# Nanobody variants against Ribonuclease P protein component 1

The surface that the nanobody covered on Ribonuclease P protein component 1 combined isoleucine-rich strands, a neighbouring helix and both ends of the chain. Lysines and aspartates lay among its nonpolar side chains.

Target sequence: MNKDKIIEFLRGEFIGEKVEIIDSTNRDLINIKGRIIDETKNMFELETDKGIKKVQKKICKFKFLNEKIIIDGKIINYRPEDRLIKKFKDW

Starting nanobody: QVQLVETGGGLVQPGGSLRLSCTASGYTFSKYAMNWVRQAPGKGLEWLSGIFSGDGSAYYVDSVKGRFTISRDNAKNTLYLQMNSLQPDDTAVYFCARDDGPIILLEGFEYWGQGTQVTVSS

Structure prediction before any mutation:
Amino acid sequence: MNKDKIIEFLRGEFIGEKVEIIDSTNRDLINIKGRIIDETKNMFELETDKGIKKVQKKICKFKFLNEKIIIDGKIINYRPEDRLIKKFKDW
Amino acid sequence: QVQLVETGGGLVQPGGSLRLSCTASGYTFSKYAMNWVRQAPGKGLEWLSGIFSGDGSAYYVDSVKGRFTISRDNAKNTLYLQMNSLQPDDTAVYFCARDDGPIILLEGFEYWGQGTQVTVSS
């Protein structure tokens, strides 16, 4: 995946994406897998096998299963509408 | 021009250790996540490990957790893979790969080294 496609993904809609939390300062969140069903600036809601979980973006690292990337939640800690216009300059 | 050069491969006995190095040039090394991948004979590419440019957090495929350690020295533009408890199934060509930014790509890398052969055999 090239830089332009990564930026397009980071600016796009995350609802429907399948993720695994591979690291977190809250150890109870590690290894949770789910589909993103809602997003706010600070949170994802994940539909998991054991119900709906609200998780903080900035304390987690997410593996996006279909895109096969790992993202630090801090870099996407924006409202969905604000993320649409973010430049991701000079990364 | 981006260049990645792997070294440190060789022949080792089962249970042995190797340290691979990847020297980078042509870009600001400290701004990019880096990865190790391998290709065993007759098989596809397997992502092994990645390391973030920011906090230096490292992640591993399950099959190498606890045996392999990725690290980087930004002052030397060098990525390392310490491989311990090597087994015959670890025999492969090992490549370092650069991500395009501070995220870890698990596949689809644009920049690769030439690879270094690791052979684990009695």
């Amino acid at each position: 995946m090239n830089k332009d496609k990564i930026i397009e993904f980071l600016r796009g809609e995350f609802i429907g994406e399948k993720v695994e939390i591979i690291d977190s300062t809250n150890r109870d969140l590690i290894n949770i897998k789910g589909r993103i069903i809602d997003e706010t600036k600070n949170m994802f809601e994940l539909e998991t096998d054991k119900g709906i979980k609200k998780v903080q973006k900035k304390i987690c690292k997410f593996k996006f299963l279909n895109e096969k990337i790992i993202i630090d939640g801090k870099i996407i800690n924006y409202r969905p509408e604000d993320r649409l216009i973010k430049k991701f300059k000079d990364w | 021009q981006v260049q990645l050069v792997e070294t440190g491969g060789g022949l080792v006995q089962p249970g042995g250790s190797l340290r691979l190095s990847c020297t980078a040039s042509g870009y600001t090394f400290s701004k990019y996540a880096m990865n190790w991948v391998r290709q065993a004979p007759g098989k596809g590419l397997e992502w092994l490990s990645g390391i973030f440019s920011g906090d230096g957090s490292a992640y591993y495929v399950d099959s190498v957790k606890g045996r392999f350690t990725i690290s980087r020295d930004n002052a030397k533009n060098t990525l390392y893979l310490q491989m311990n408890s090597l087994q015959p199934d670890d025999t492969a060509v090992y490549f370092c790969a650069r991500d395009d930014g501070p995220i870890i790509l698990l596949e689809g890398f644009e920049y690769w080294g030439q690879g270094t052969q690791v052979t684990v055999s009695s």

Every structure and effect described here was computed, not measured. Residues are numbered sequentially along each chain, without an antibody numbering scheme.

In the starting design, which served as the first lead, the binder's CDR3 formed backbone hydrogen bonds with the target strand carrying K68 and I70, and also reached target M1, K3, I6 and W91. CDR2 covered the adjoining patch around target I22, D23 and K61.

## 1. G108->V

The CDR3 change G108->V was predicted to diminish binding. The glycine had shared a backbone hydrogen bond with target M1. The mutant could not be placed reliably, but a branched valine may have crowded this spot or resisted a backbone shape that glycine adopts easily.

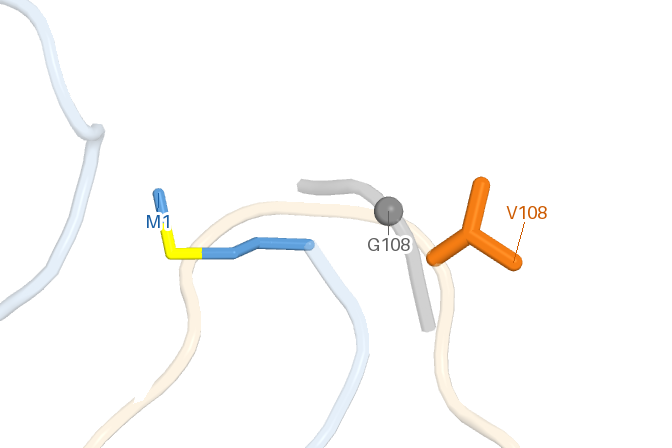
G108->V beside target M1, with the old side chain in gray, the new one in orange and the target in blue. Throughout, dashed lines are the polar contacts of just the one model drawn; a bond that most other predictions lack is treated as absent in the text.

## 2. G101->I and L105->I

Together, G101->I and L105->I in CDR3 left predicted binding about the same, and neither was kept. Binder G101 had only grazed target W91, while L105 lay against target I6 and I69. Isoleucine preserves leucine's size and nonpolar character, but the new contacts were uncertain, and the two changes could have offset each other.

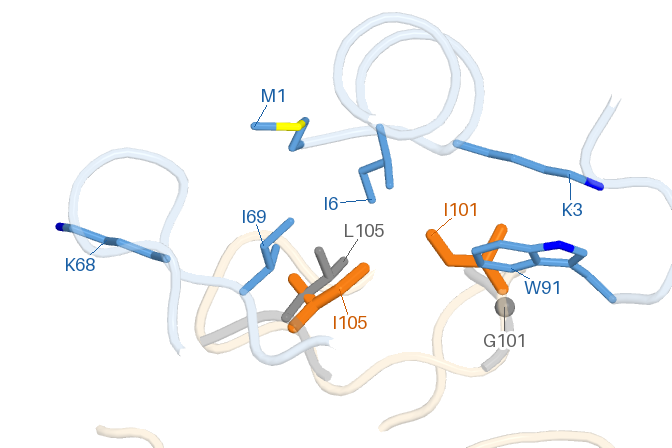
L105->I and G101->I with target M1, K3, I6, K68, I69 and W91.

## 3. S57->E and E107->Y

The mutant pairing S57->E in CDR2 with E107->Y in CDR3 underperformed the current lead in silico. Binder S57 had scarcely reached target K61, whereas E107 formed a salt bridge with target K68. Tyrosine cannot supply that negative charge, which is a plausible cause, although the changes were not separated and no dependable structure emerged.

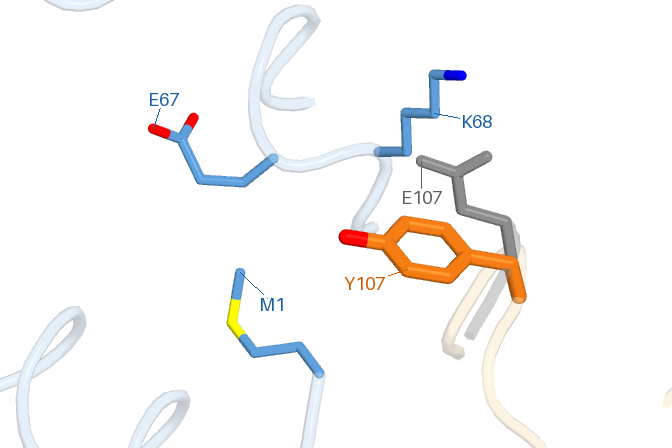
E107->Y near target M1, E67 and K68.

## 4. S57->T and I104->V

Combining S57->T in CDR2 with I104->V in CDR3 was predicted to destabilize the complex. Binder I104 had rested on target I70 and hydrogen-bonded to it, backbone to backbone. Valine is one carbon smaller and may have covered I70 less well. The mutant's geometry was unresolved, and the threonine near target K61 could also have contributed.

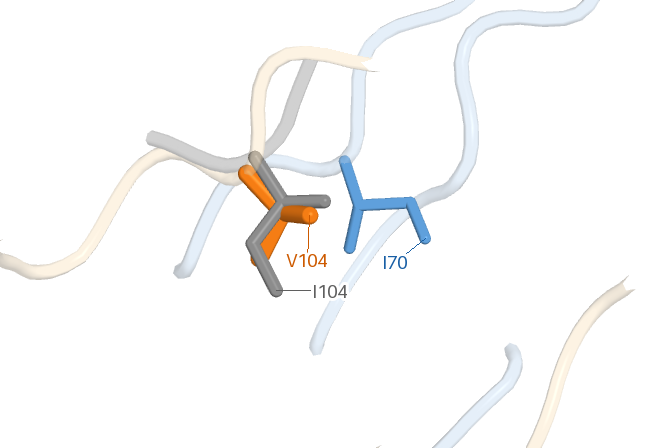
I104->V next to target I70.

## 5. L106->E

With L106->E in CDR3, predicted binding diminished. The leucine had nestled among target K63, K68 and I70, its backbone bonded to that of K68. Glutamate might seem suited to two lysines, but their long hydrocarbon stems also offer nonpolar surface. Covering that surface and I70 probably mattered more than matching charge, though the glutamate's position remained unclear.

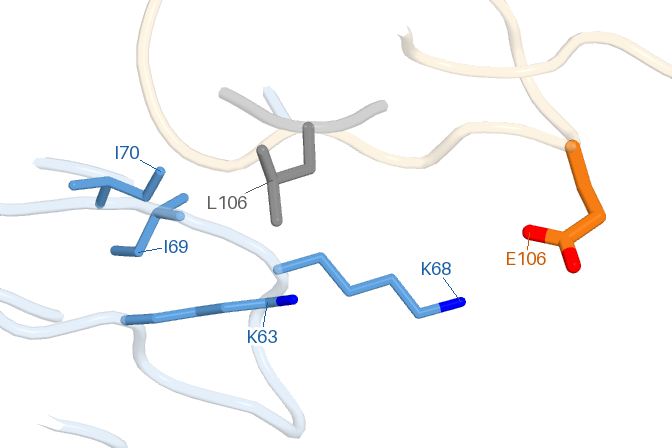
L106->E laid onto the earlier design's pose, with target K63, K68, I69 and I70.

## 6. I104->Y

The CDR3 mutant I104->Y underperformed in silico. Isoleucine favors an extended backbone, which suited its pairing with target I70, and it gave that residue a compact nonpolar partner. A large ring with a polar tip may have fitted less well, but there was no trustworthy model to confirm this.

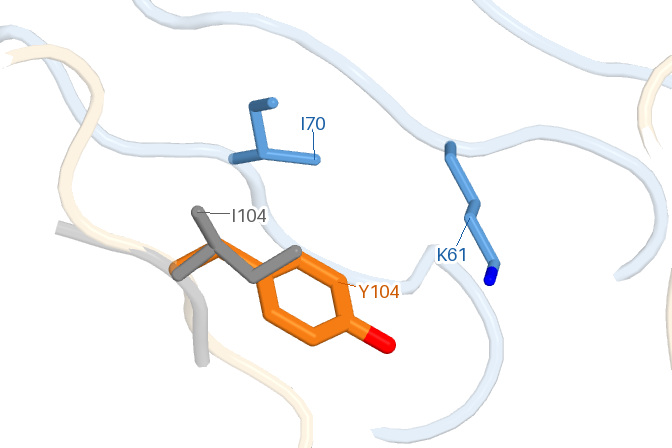
I104->Y with target K61 and I70.

## 7. Y59->R

In CDR2, Y59->R was predicted to destabilize the complex. The tyrosine had lain across target I22, D23 and K61 and hydrogen-bonded to D23. Arginine could in principle pair with D23, but it removes the ring and brings positive charge near K61. Either might explain the loss, as the new arrangement was uncertain.

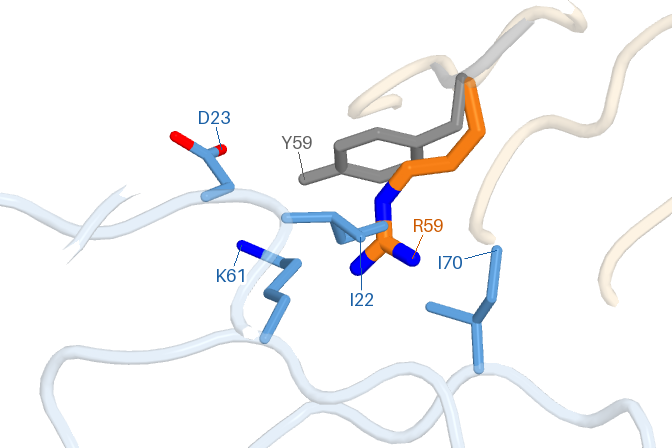
Y59->R laid onto the earlier design's pose, with target I22, D23, K61 and I70.

## 8. Y59->W

Y59->W, at the same position, underperformed the current lead in silico. Tryptophan is aromatic but bulkier, and lacks tyrosine's hydroxyl. Its contacts could not be assigned, yet the two mutants at this site together suggested that the patch at target I22 and D23 preferred a modest ring with a well-placed hydrogen bond donor.

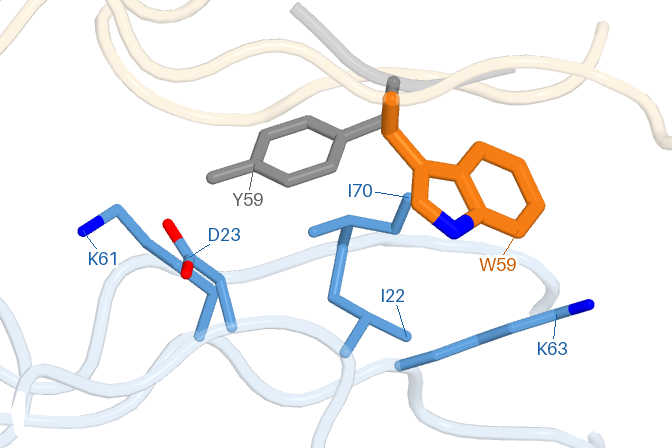
Y59->W among target I22, D23, K61, K63 and I70.

## 9. D100->V

The CDR3 change D100->V was predicted to boost binding greatly, and this mutant became the current lead. The aspartate had touched target K3 and hydrogen-bonded to its backbone, with another backbone-mediated bond to target W91. Valine gave up those bonds, stayed against K3 and reached target I6, while binder I103 gained contact with W91.

The likely lesson was that this site suited a nonpolar group. Stripping water from a carboxylate can cost more than its hydrogen bonds repay.

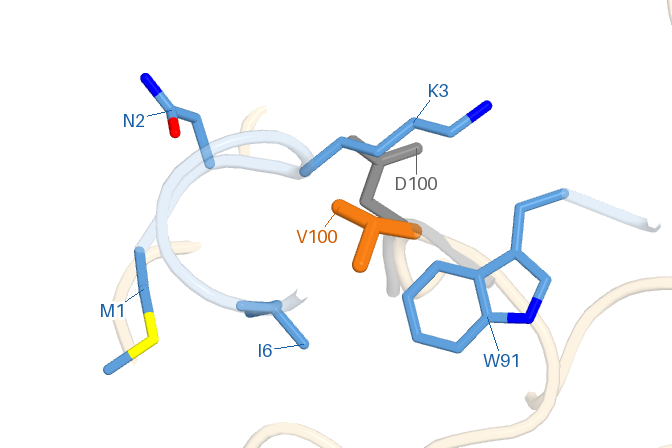
D100->V with target M1, N2, K3, I6 and W91.

## 10. S57->R and L105->F

Adding S57->R in CDR2 and L105->F in CDR3 sharply diminished predicted binding. In the current lead, binder S57 brushed target D23 and K61, and L105 leaned on target I6. The mutant had no well-defined placement. Phenylalanine may have been too bulky, or arginine may have been repelled by K61, and the paired changes left both possibilities open.

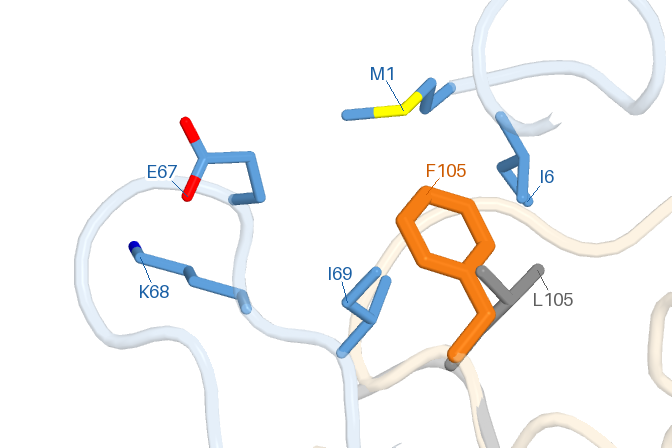
L105->F near target M1, I6, E67, K68 and I69.

## 11. L105->Q

The single change L105->Q outperformed the current lead in silico and was carried forward with V100. Like leucine, glutamine lay against target I6, but it also formed a hydrogen bond to the backbone of target M1. Its slim stem and polar tip appeared to suit a site where nonpolar surface met available backbone.

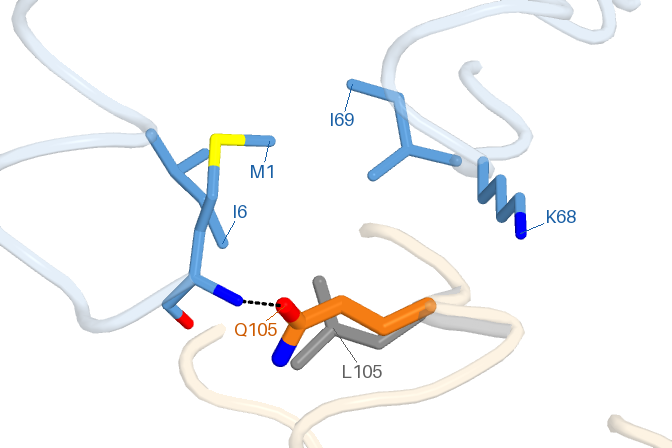
L105->Q with target M1, I6, K68 and I69.

## 12. S57->G

S57->G in CDR2 was predicted to destabilize the complex and was set aside. Serine's faint contacts with target D23 and K61 disappeared, and elsewhere binder E110 parted from target N2. Such small differences explained little, although glycine may have loosened the loop.

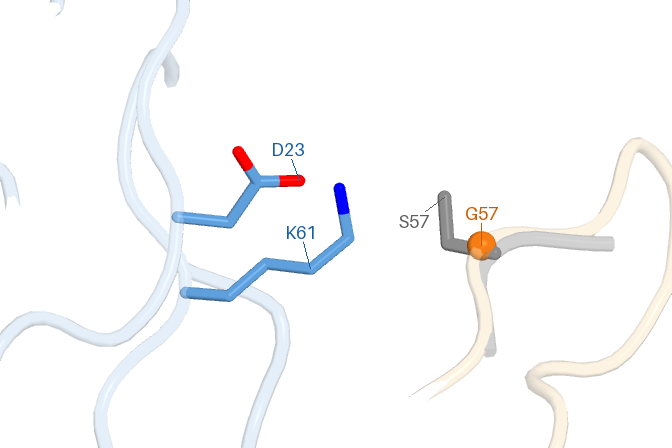
S57->G beside target D23 and K61.

## 13. Q105->Y

The CDR3 mutant Q105->Y underperformed in silico by a wide margin. Tyrosine retained the hydrogen bond to the target M1 backbone and pressed against target M1, I6 and I69. However, binder L106 lost its hold on target K63 and I70, and binder E110 lost contact with target N2. The ring seemed to fit at its neighbour's expense, a reading also consistent with the earlier phenylalanine-containing mutant.

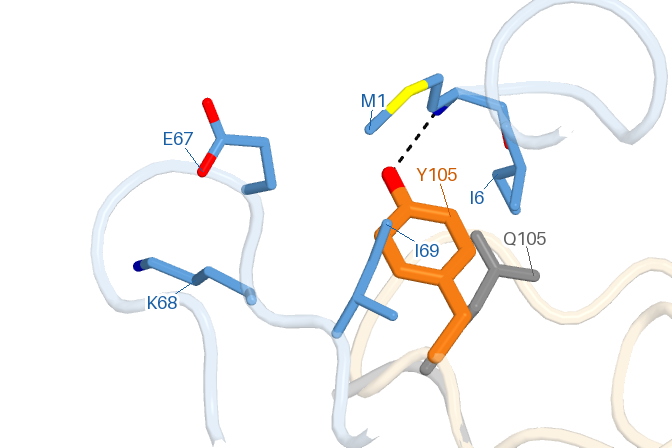
Q105->Y among target M1, I6, E67, K68 and I69.

## 14. A58->G and F109->Y

A58->G in CDR2 and F109->Y in CDR3 were jointly predicted to stabilize the complex, and both entered the current lead. Neither position touched the target consistently before or after, and binder L106 lost its contact with target K63. The contacts did not account for the gain, and neither change could be credited alone.

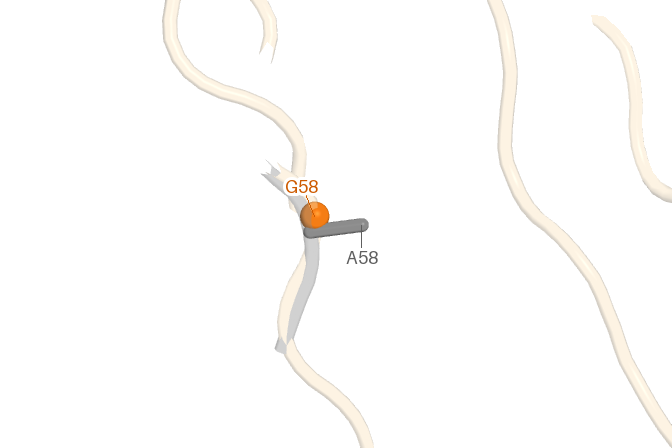
A58->G, with no target residue close enough to be drawn.

## 15. E110->Y

Predicted binding was essentially unchanged by E110->Y in CDR3, so the glutamate stayed. Tyrosine settled against target N2, which glutamate had only skimmed. Binder L106 recovered target K63, while binder Y59 slipped away from target K61. Closer contact at this spot brought no evident net benefit.

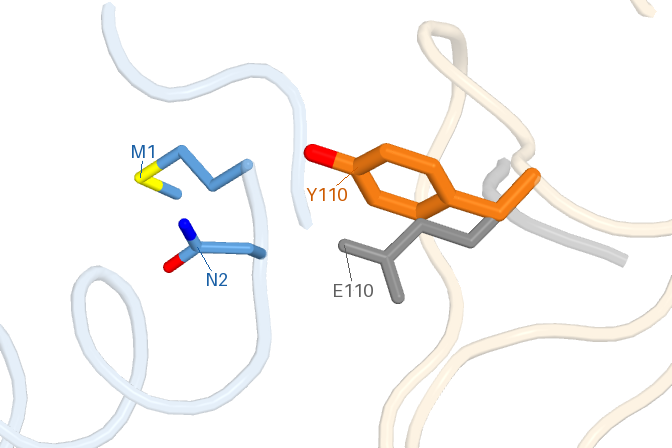
E110->Y next to target M1 and N2.

## 16. D99->S

D99->S in CDR3 was predicted to boost binding and was kept. Neither residue made lasting contact with the target. Elsewhere, binder F52 regained contact with target I71 and D72, and binder V100 reached target W91, while binder Y59 and Q105 lost contacts with target K61 and I69, respectively. The effect was presumably indirect, perhaps because a smaller, neutral residue let the loop settle differently.

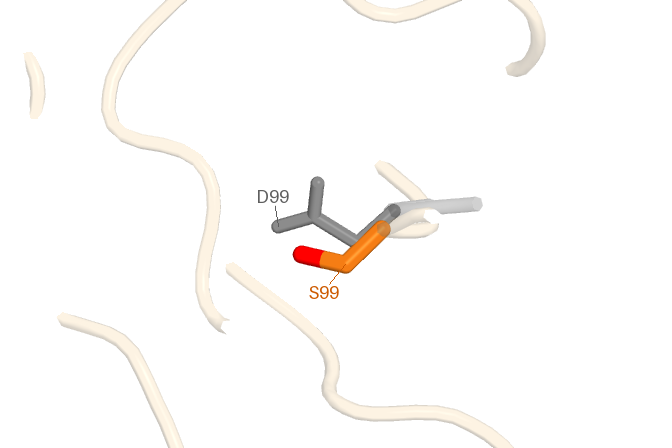
D99->S, with no target residue near enough to be shown.

## The overall best design

The mutant carrying A58->G, D99->S, D100->V, L105->Q and F109->Y ranked highest and far outperformed the starting design in silico.

Final nanobody: QVQLVETGGGLVQPGGSLRLSCTASGYTFSKYAMNWVRQAPGKGLEWLSGIFSGDGSGYYVDSVKGRFTISRDNAKNTLYLQMNSLQPDDTAVYFCARSVGPIIQLEGYEYWGQGTQVTVSS

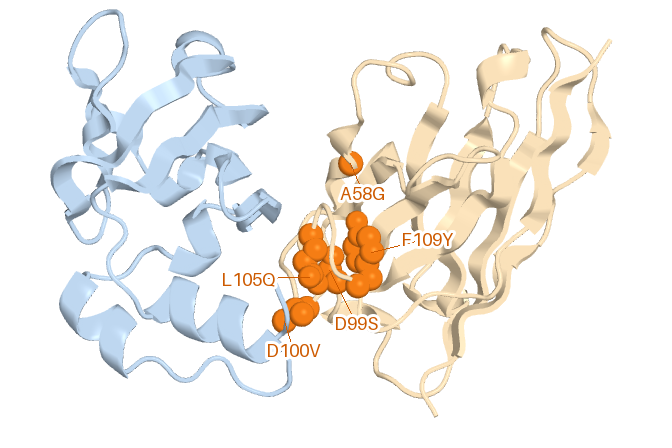
The whole final complex, with the target in pale blue, the binder in pale orange and the side chains that differ from the start as orange spheres.

## What this target wants from a binder

The predictions favored a largely nonpolar CDR3 segment paired with the target's strand. Binder V100, P102 and I103 together covered target I6, L10, I69, I71, I75 and W91, with valine much preferred to aspartate at position 100. Aliphatic side chains suited binder positions 104 and 106, whose backbones bonded to target I70 and K68. Between them, a slender polar glutamine at 105 served best, reaching both target I6 and the M1 backbone.

Around this core, the models favored tyrosine at binder position 59 for target I22 and D23. The best design also retained binder F52 against target K61 and I70 to D72, and salt bridges from binder D55 and E107 to target K61 and K68, though none of these three was tested alone. Serine at binder 99 and the G58 and Y109 pair helped without steady target contact.

The predictions argued against large rings at binder positions 104 and 105, glutamate at 106, arginine or tryptophan at 59, valine at 108 and glycine at 57.